# A minibinder against Komagataella NADH-ubiquinone oxidoreductase

The target is NADH-ubiquinone oxidoreductase from Komagataella, possibly a single domain of it.

Target sequence: MSSKFVFPKVVKELRFFLSQTGEASVPLRSFLTKTYPAIKKANPTLPILIREAYGIPPSVTARLEKGHEVKTNLEGFSADQIAKTLQSIA

Starting binder: SEEEIAEILNDKILPYFLKLYREKGYSKKKVLKGFRKALKKYVPSYDDERIEDAGNLLNIMMQ

All structures and effects on binding described here are computed predictions, with no experimental measurement behind them.

## Helix 3 and its flanks

The first step swaps A6L and L57I into the starting binder, which serves as the baseline, and is predicted to be damaging. In the baseline, A6 on helix 1 rests against target K40, and L57 on helix 3 lies against target Y36 and I50. The variant has no reliable binding pose. Leucine may be too large at position 6, or branching near the backbone may fit poorly at 57. Neither swap is kept.

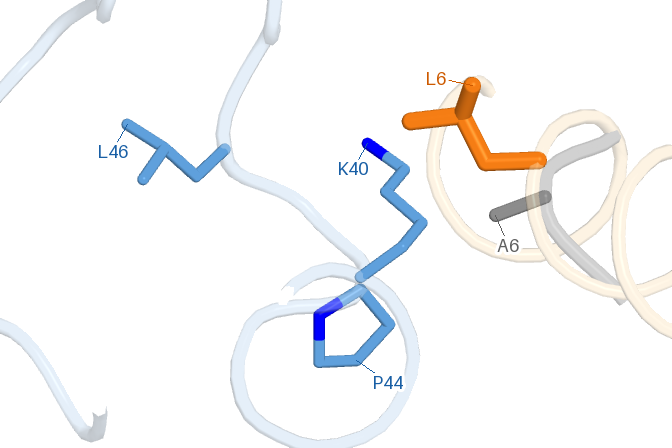
A6L laid onto the baseline pose near target K40, P44 and L46, with the old side chain gray, the new one orange and target residues blue. The close-ups each come from a single predicted structure, whose polar contacts are dashed; the text follows the consensus of the predictions, so the two can differ.

Step 2, N56E, is predicted to destabilize the complex. Binder N56 touches target I50, hydrogen-bonds to its backbone, and reaches target Q20 through a backbone hydrogen bond of its own. With glutamate, the binder cannot be placed with confidence. One possible cause is a negative charge brought close to the target's backbone and its E52. Asparagine stays.

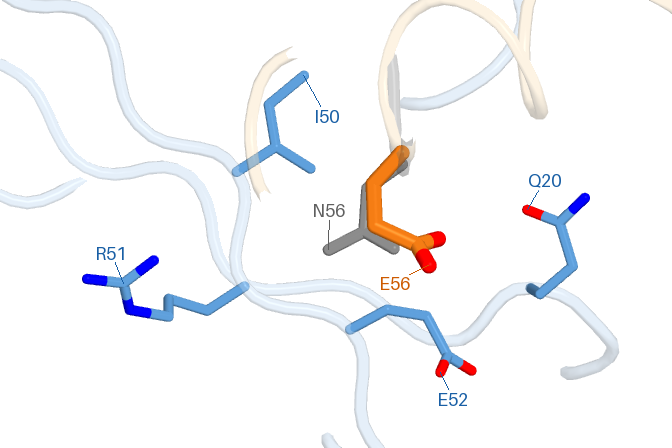
N56E beside target Q20, I50, R51 and E52.

L57W and M61L, in step 3, are predicted to be damaging. Binder L57 and M61 sit one helical turn apart, covering target Y36 and I50, and T33 and P37, respectively. No dependable pose remains after the swaps, and both are dropped. Tryptophan may overfill the site, while leucine lacks methionine's flexible reach.

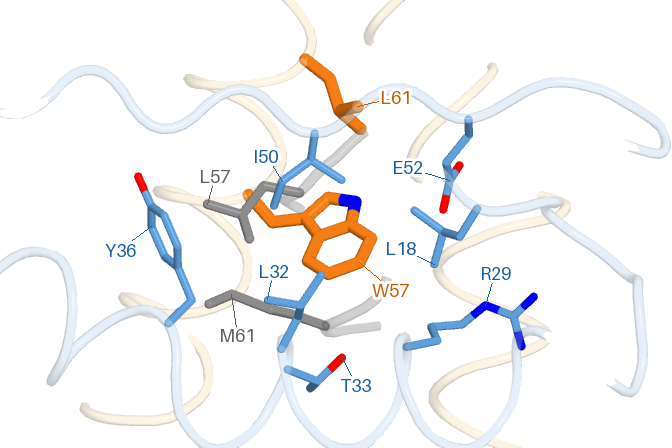
L57W and M61L with target L32, T33, Y36 and I50.

Step 4 pairs E49D with D53Q and is predicted to destabilize the complex. Both original helix 3 acids form salt bridges with target R51, and D53 also leans on target L49. Shortening one acid and neutralizing the other could loosen the hold on the arginine, although the new pose is too uncertain to show this. The baseline stands.

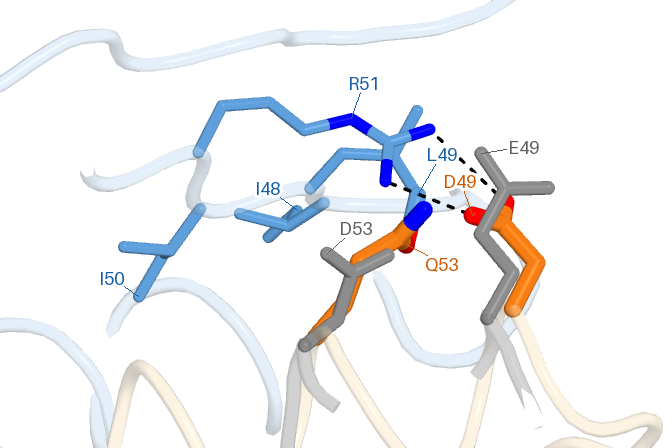
E49D and D53Q near target L49, I50 and R51.

Step 5 combines N10E, D11T, K40R and N56T, a set predicted to be damaging. In the baseline, binder N10 only grazes the target, D11 forms a salt bridge with target K41, and the binder's own K40, on helix 2, makes no lasting contact. Threonine cannot supply that salt bridge and may suit the helix poorly at 56, next to target I50. The variant lacks a clear pose and is discarded, with no single swap identifiable as the cause.

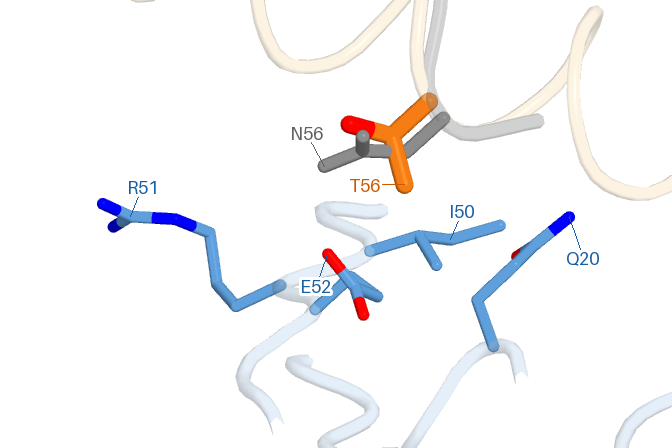
N56T beside target Q20, I50, R51 and E52.

## The ends of helix 1 and the contact face of helix 3

Y21H, in step 6, is predicted to be tolerated, with essentially no change. Neither tyrosine nor histidine at this helix 1 position keeps in contact with the target, which plausibly explains the indifference. The baseline retains Y21.

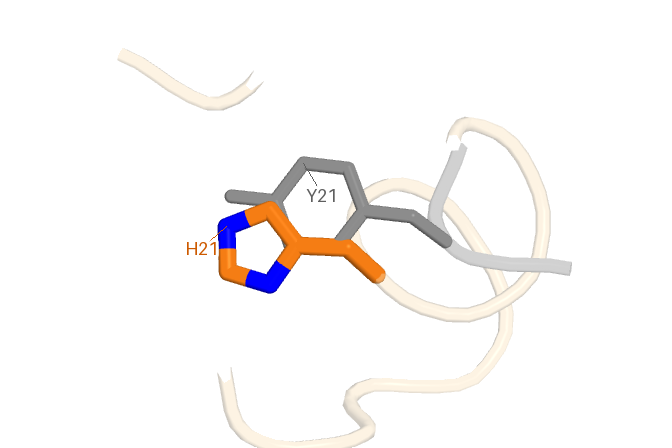
Y21H, with no target residue close enough to be drawn.

Step 7 introduces E2Y and D53I, which are predicted to destabilize the complex. Binder E2 merely brushes target P44, whereas D53 engages target L49 and R51. Isoleucine gives up the charge pairing with R51, and its short, branched shape may offer little in return. With no trustworthy pose, a contribution from the tyrosine cannot be excluded. Both swaps are dropped.

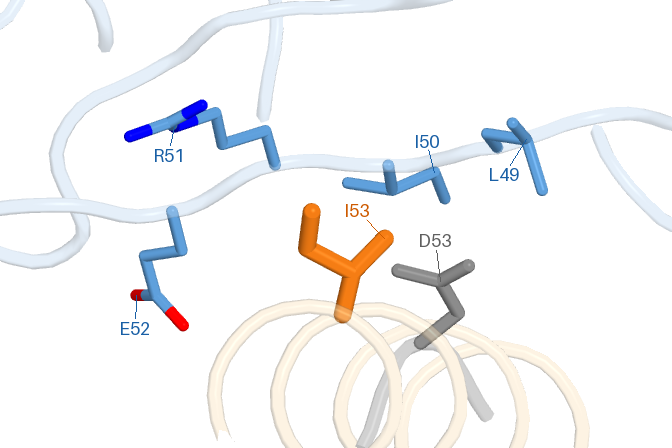
D53I against target L49, I50, R51 and E52.

In step 8, E2K, E49D, L57H and M61F are together predicted to be damaging. The swaps reverse a charge near target P44, shorten an acid paired with target R51, and put rings where flexible side chains meet target T33, Y36, P37 and I50. The variant finds no convincing placement and is set aside. Polar histidine may be a poor substitute for leucine on this largely nonpolar surface.

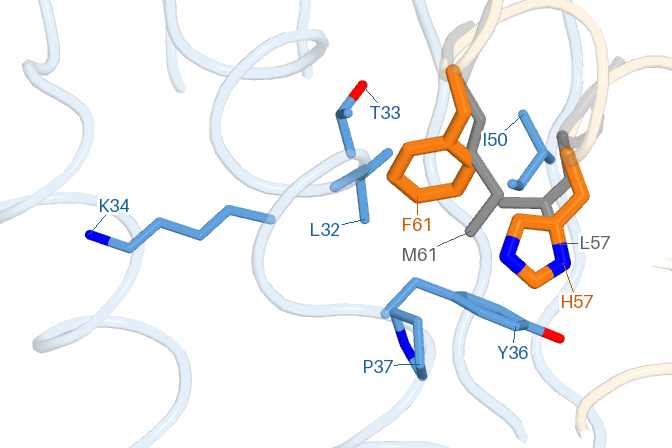
L57H and M61F laid onto the baseline pose near target T33, Y36, P37 and I50.

Step 9, L57N with I60V, is predicted to destabilize the complex. Binder I60 lies against target L18 and R29, extending the packing that L57 provides at target Y36 and I50. Both swaps remove nonpolar surface, which may be why no well-defined pose emerges. The baseline is unchanged.

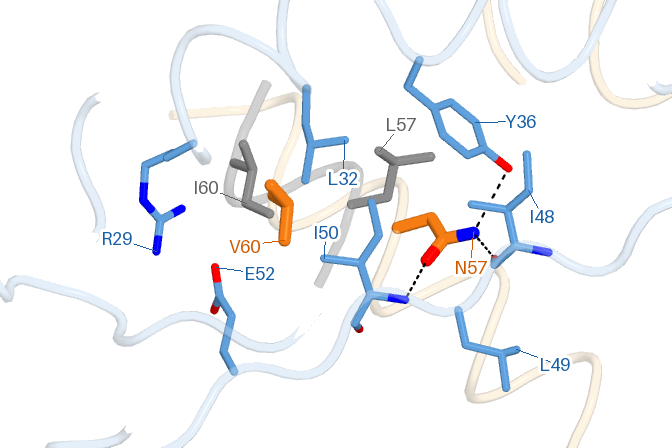
L57N and I60V with target R29, L32, Y36 and I50.

A6S, R22E, L57F and Q63V make up step 10 and are predicted to be damaging. Binder R22 has no persistent partner, but A6 touches target K40, L57 meets target Y36 and I50, and the terminal Q63 hydrogen-bonds to target R29. Valine's side chain cannot make that bond, and phenylalanine may be too broad for leucine's site. The new contacts are unresolved, and none of the swaps is kept.

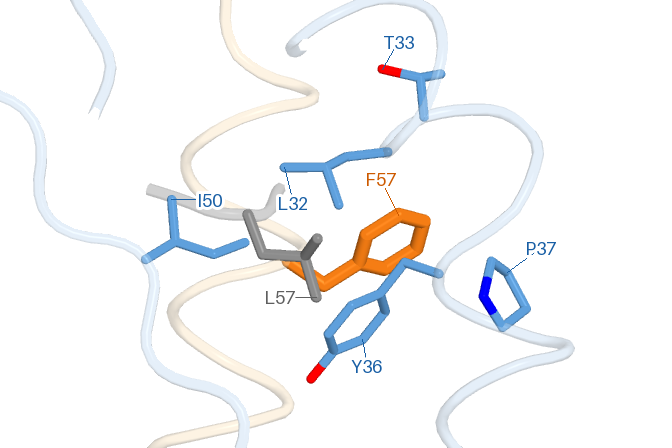
L57F among target L32, T33, Y36, P37 and I50.

## Around target R51 and R29

Step 11 tries E49R and N59F, which are predicted to destabilize the complex. The binder's salt bridge from E49 to target R51 would become a meeting of like charges, while a large ring replaces N59 beside the polar target Q20. Repulsion is a reasonable inference, though there is no firm pose to support it. Both swaps are rejected.

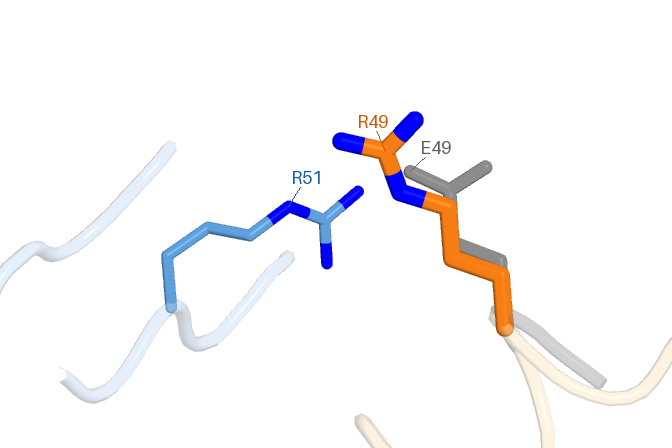
E49R laid onto the baseline pose beside target R51.

Step 12, M61R with Q63K, is predicted to be damaging. It puts a charge where binder M61 covers target T33 and P37, and another where Q63 bonds to target R29. Lost nonpolar packing and repulsion from R29 could each explain why the binder's placement becomes uncertain. The starting design remains the baseline.

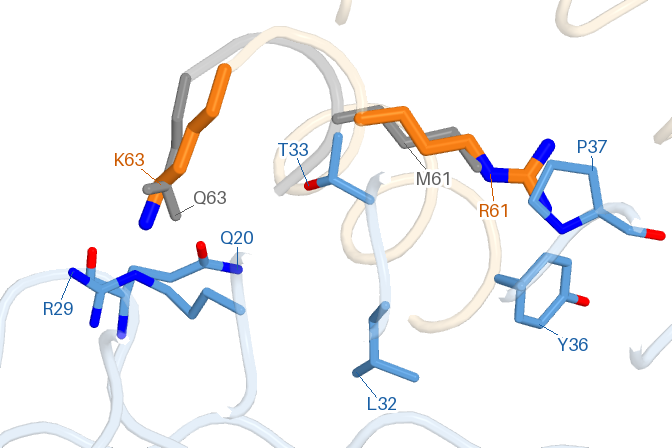
M61R and Q63K laid onto the baseline pose near target R29, T33, Y36 and P37.

## The target's T45 loop and adjoining strand

Step 13 makes the swaps N10Q and P15A, which are predicted to stabilize the complex greatly. Binder N10 skims target Y36, K40 and K41, Q10 skims only Y36, and position 15 has no sustained contact before or after. The larger changes occur elsewhere: binder E4 now meets target T45, and E7 meets target T45 and P47. Binder D11 loses its salt bridge to target K41, and N59 its packing against target Q20.

Proline lacks the backbone hydrogen that a regular helix needs, so removing it may let helix 1 settle against the target loop. The paired swaps leave that explanation unproven, and both enter the baseline.

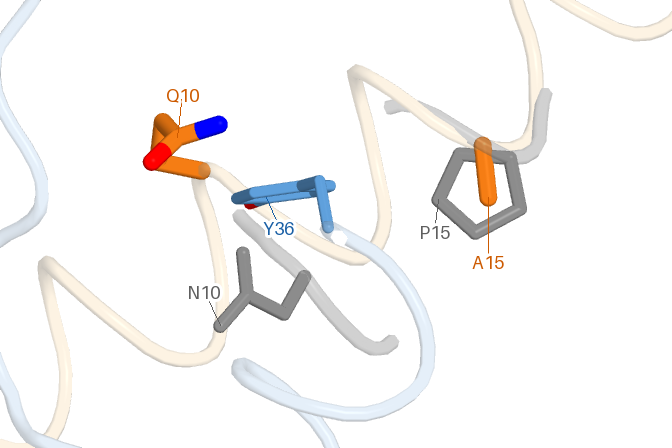
N10Q and P15A with target Y36, the old binder laid onto the new pose.

E4A, E7I, D53M and N56A, in step 14, are predicted to be advantageous. Binder A4 keeps the contact with target T45. I7 gives up the salt bridge from E7 to target K40 but still covers T45 and P47. M53 likewise surrenders a salt bridge to target R51, while its packing spreads from target L49 and R51 to include I50. A56 loses asparagine's bond to the target I50 backbone, yet stays against that residue and makes a backbone hydrogen bond to target Q20.

Elsewhere, binder D11 gains packing against target Y36 and a salt bridge to K40, and binder N59 hydrogen-bonds to target Q20. Binder I8 and R50 leave target P44 and L49, respectively. Nonpolar packing appears to repay the lost polar bonds, though the credit belongs to the set, which is carried forward whole.

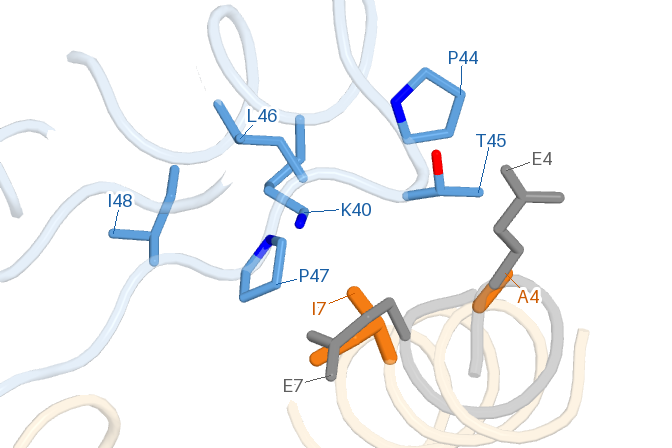
E4A and E7I near target K40, P44, T45 and P47.

Step 15, M53Q alone, is predicted to destabilize the complex. Glutamine still reaches target L49 and R51 but misses I50. Binder R50 returns to target L49, while M61 slips off target T33. Because glutamine and methionine are similar in length, the comparison suggests that nonpolar character matters along this strand. M53 stays.

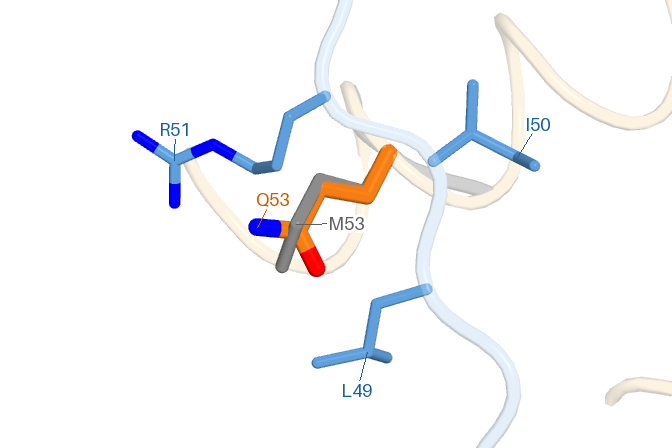
M53Q against target L49, I50 and R51.

## Around target Y36 and the middle of helix 1

Step 16 brings A4D, L57Y, N59K and Q63R, and is predicted to be severely damaging. In the baseline, A4 touches target T45, L57 meets target Y36 and I50, and N59 and Q63 hydrogen-bond to target Q20 and R29, respectively. The variant has no credible pose and is discarded. Crowding by tyrosine, or an arginine facing target R29, could contribute, but the effects cannot be separated.

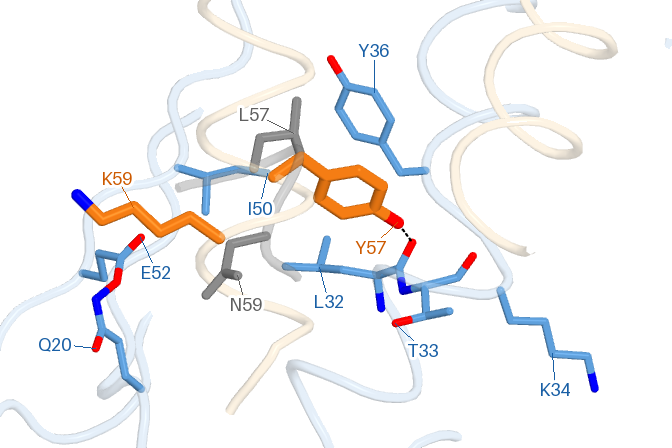
L57Y and N59K with target Q20, Y36, I50 and E52.

A4T and D11L, in step 17, are predicted to destabilize the complex sharply. Binder D11 hydrogen-bonds to target Y36 and pairs with target K40, and a leucine side chain can do neither. Threonine also adds a branch where A4 sits against target T45. The lost polar bonds are a plausible cause, although the variant's pose is undetermined. Neither swap is retained.

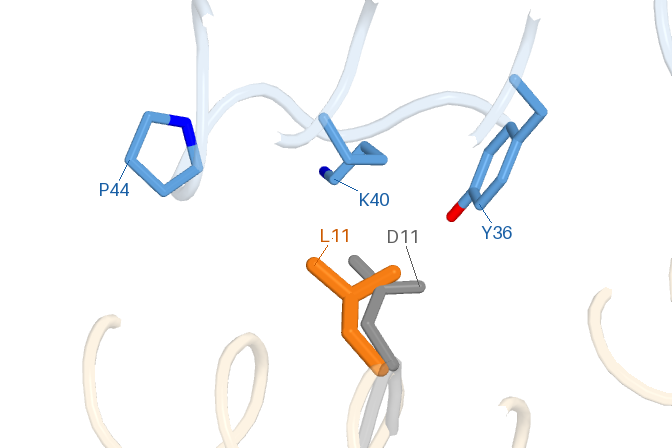
D11L laid onto the baseline pose near target Y36, K40 and P44.

Step 18, A15K, is predicted to be advantageous. Neither residue holds a contact with the target, and binder D11 even loses its packing against target Y36 and its salt bridge to target K40. The contacts therefore do not explain the gain. K15 joins the baseline.

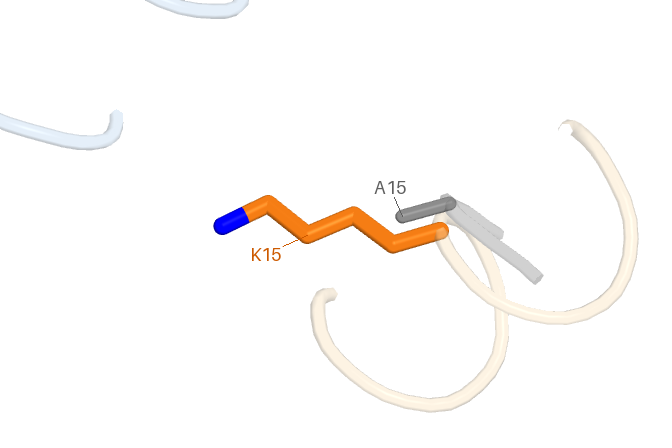
A15K, with no target residue close enough to be drawn.

Step 19 couples D11E with A56G and is predicted to be strongly damaging. Binder E11 preserves the hydrogen bond to target Y36 and the contact with K40, and adds packing against Y36. G56, however, loses the backbone bond to target Q20 and only brushes target I50 and E52. Binder M53 comes away from target R51, and I60 from target L18 and I50, while binder R50 picks up target L49.

The losses cluster on helix 3, suggesting that glycine's flexibility and missing methyl group loosen it, though D11E may share the blame. Both swaps are dropped.

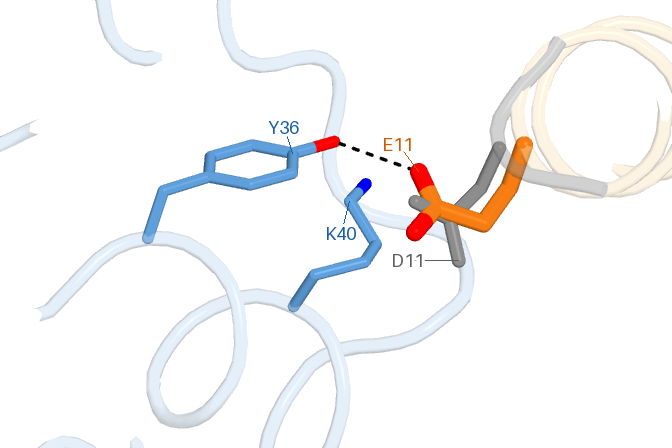
D11E beside target Y36 and K40.

## The interface as a whole

The best design is the baseline from step 18. It carries E4A, E7I, N10Q, P15K, D53M and N56A, and is predicted to form a far more favorable complex than the starting binder, with a confidently modelled interface.

Final binder: SEEAIAIILQDKILKYFLKLYREKGYSKKKVLKGFRKALKKYVPSYDDERIEMAGALLNIMMQ

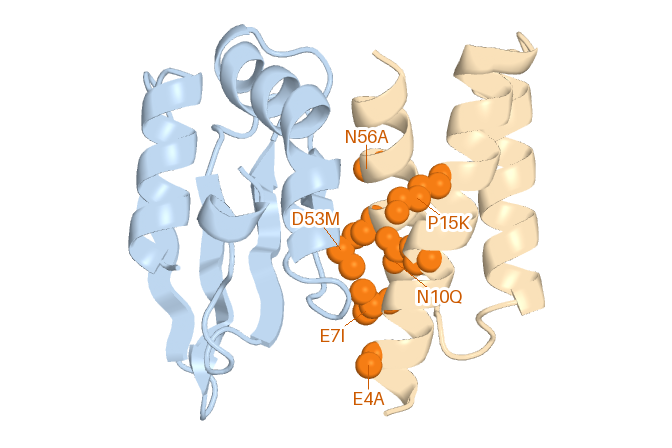
The final complex, with the target pale blue, the binder pale orange and side chains that differ from the start shown as orange spheres.

The predictions favor a largely nonpolar face on binder helix 3. It offers a long, flexible M53 to target L49, I50 and R51, a small A56 to target I50 and Q20, and L57 to target Y36 and I50. Binder I60 covers target L18, R29, L32 and I50 and makes a backbone hydrogen bond to T33, while binder M61 covers target T33, Y36 and P37. An acid at binder position 49 pairs with target R51.

On helix 1, they favor nonpolar A4, I7 and I8 against the target loop around T45, and a hydrogen-bonding side chain at 11 for target Y36. Lysine is preferred to alanine at binder position 15, and proline there is probably best avoided.

The predictions disfavor glutamine in place of M53 and glutamate at 56. They also disfavor variants that replace L57, put glycine at 56 or leucine at 11, or point positive charges at target R29 and R51, although these last cautions all rest on swaps made in combination.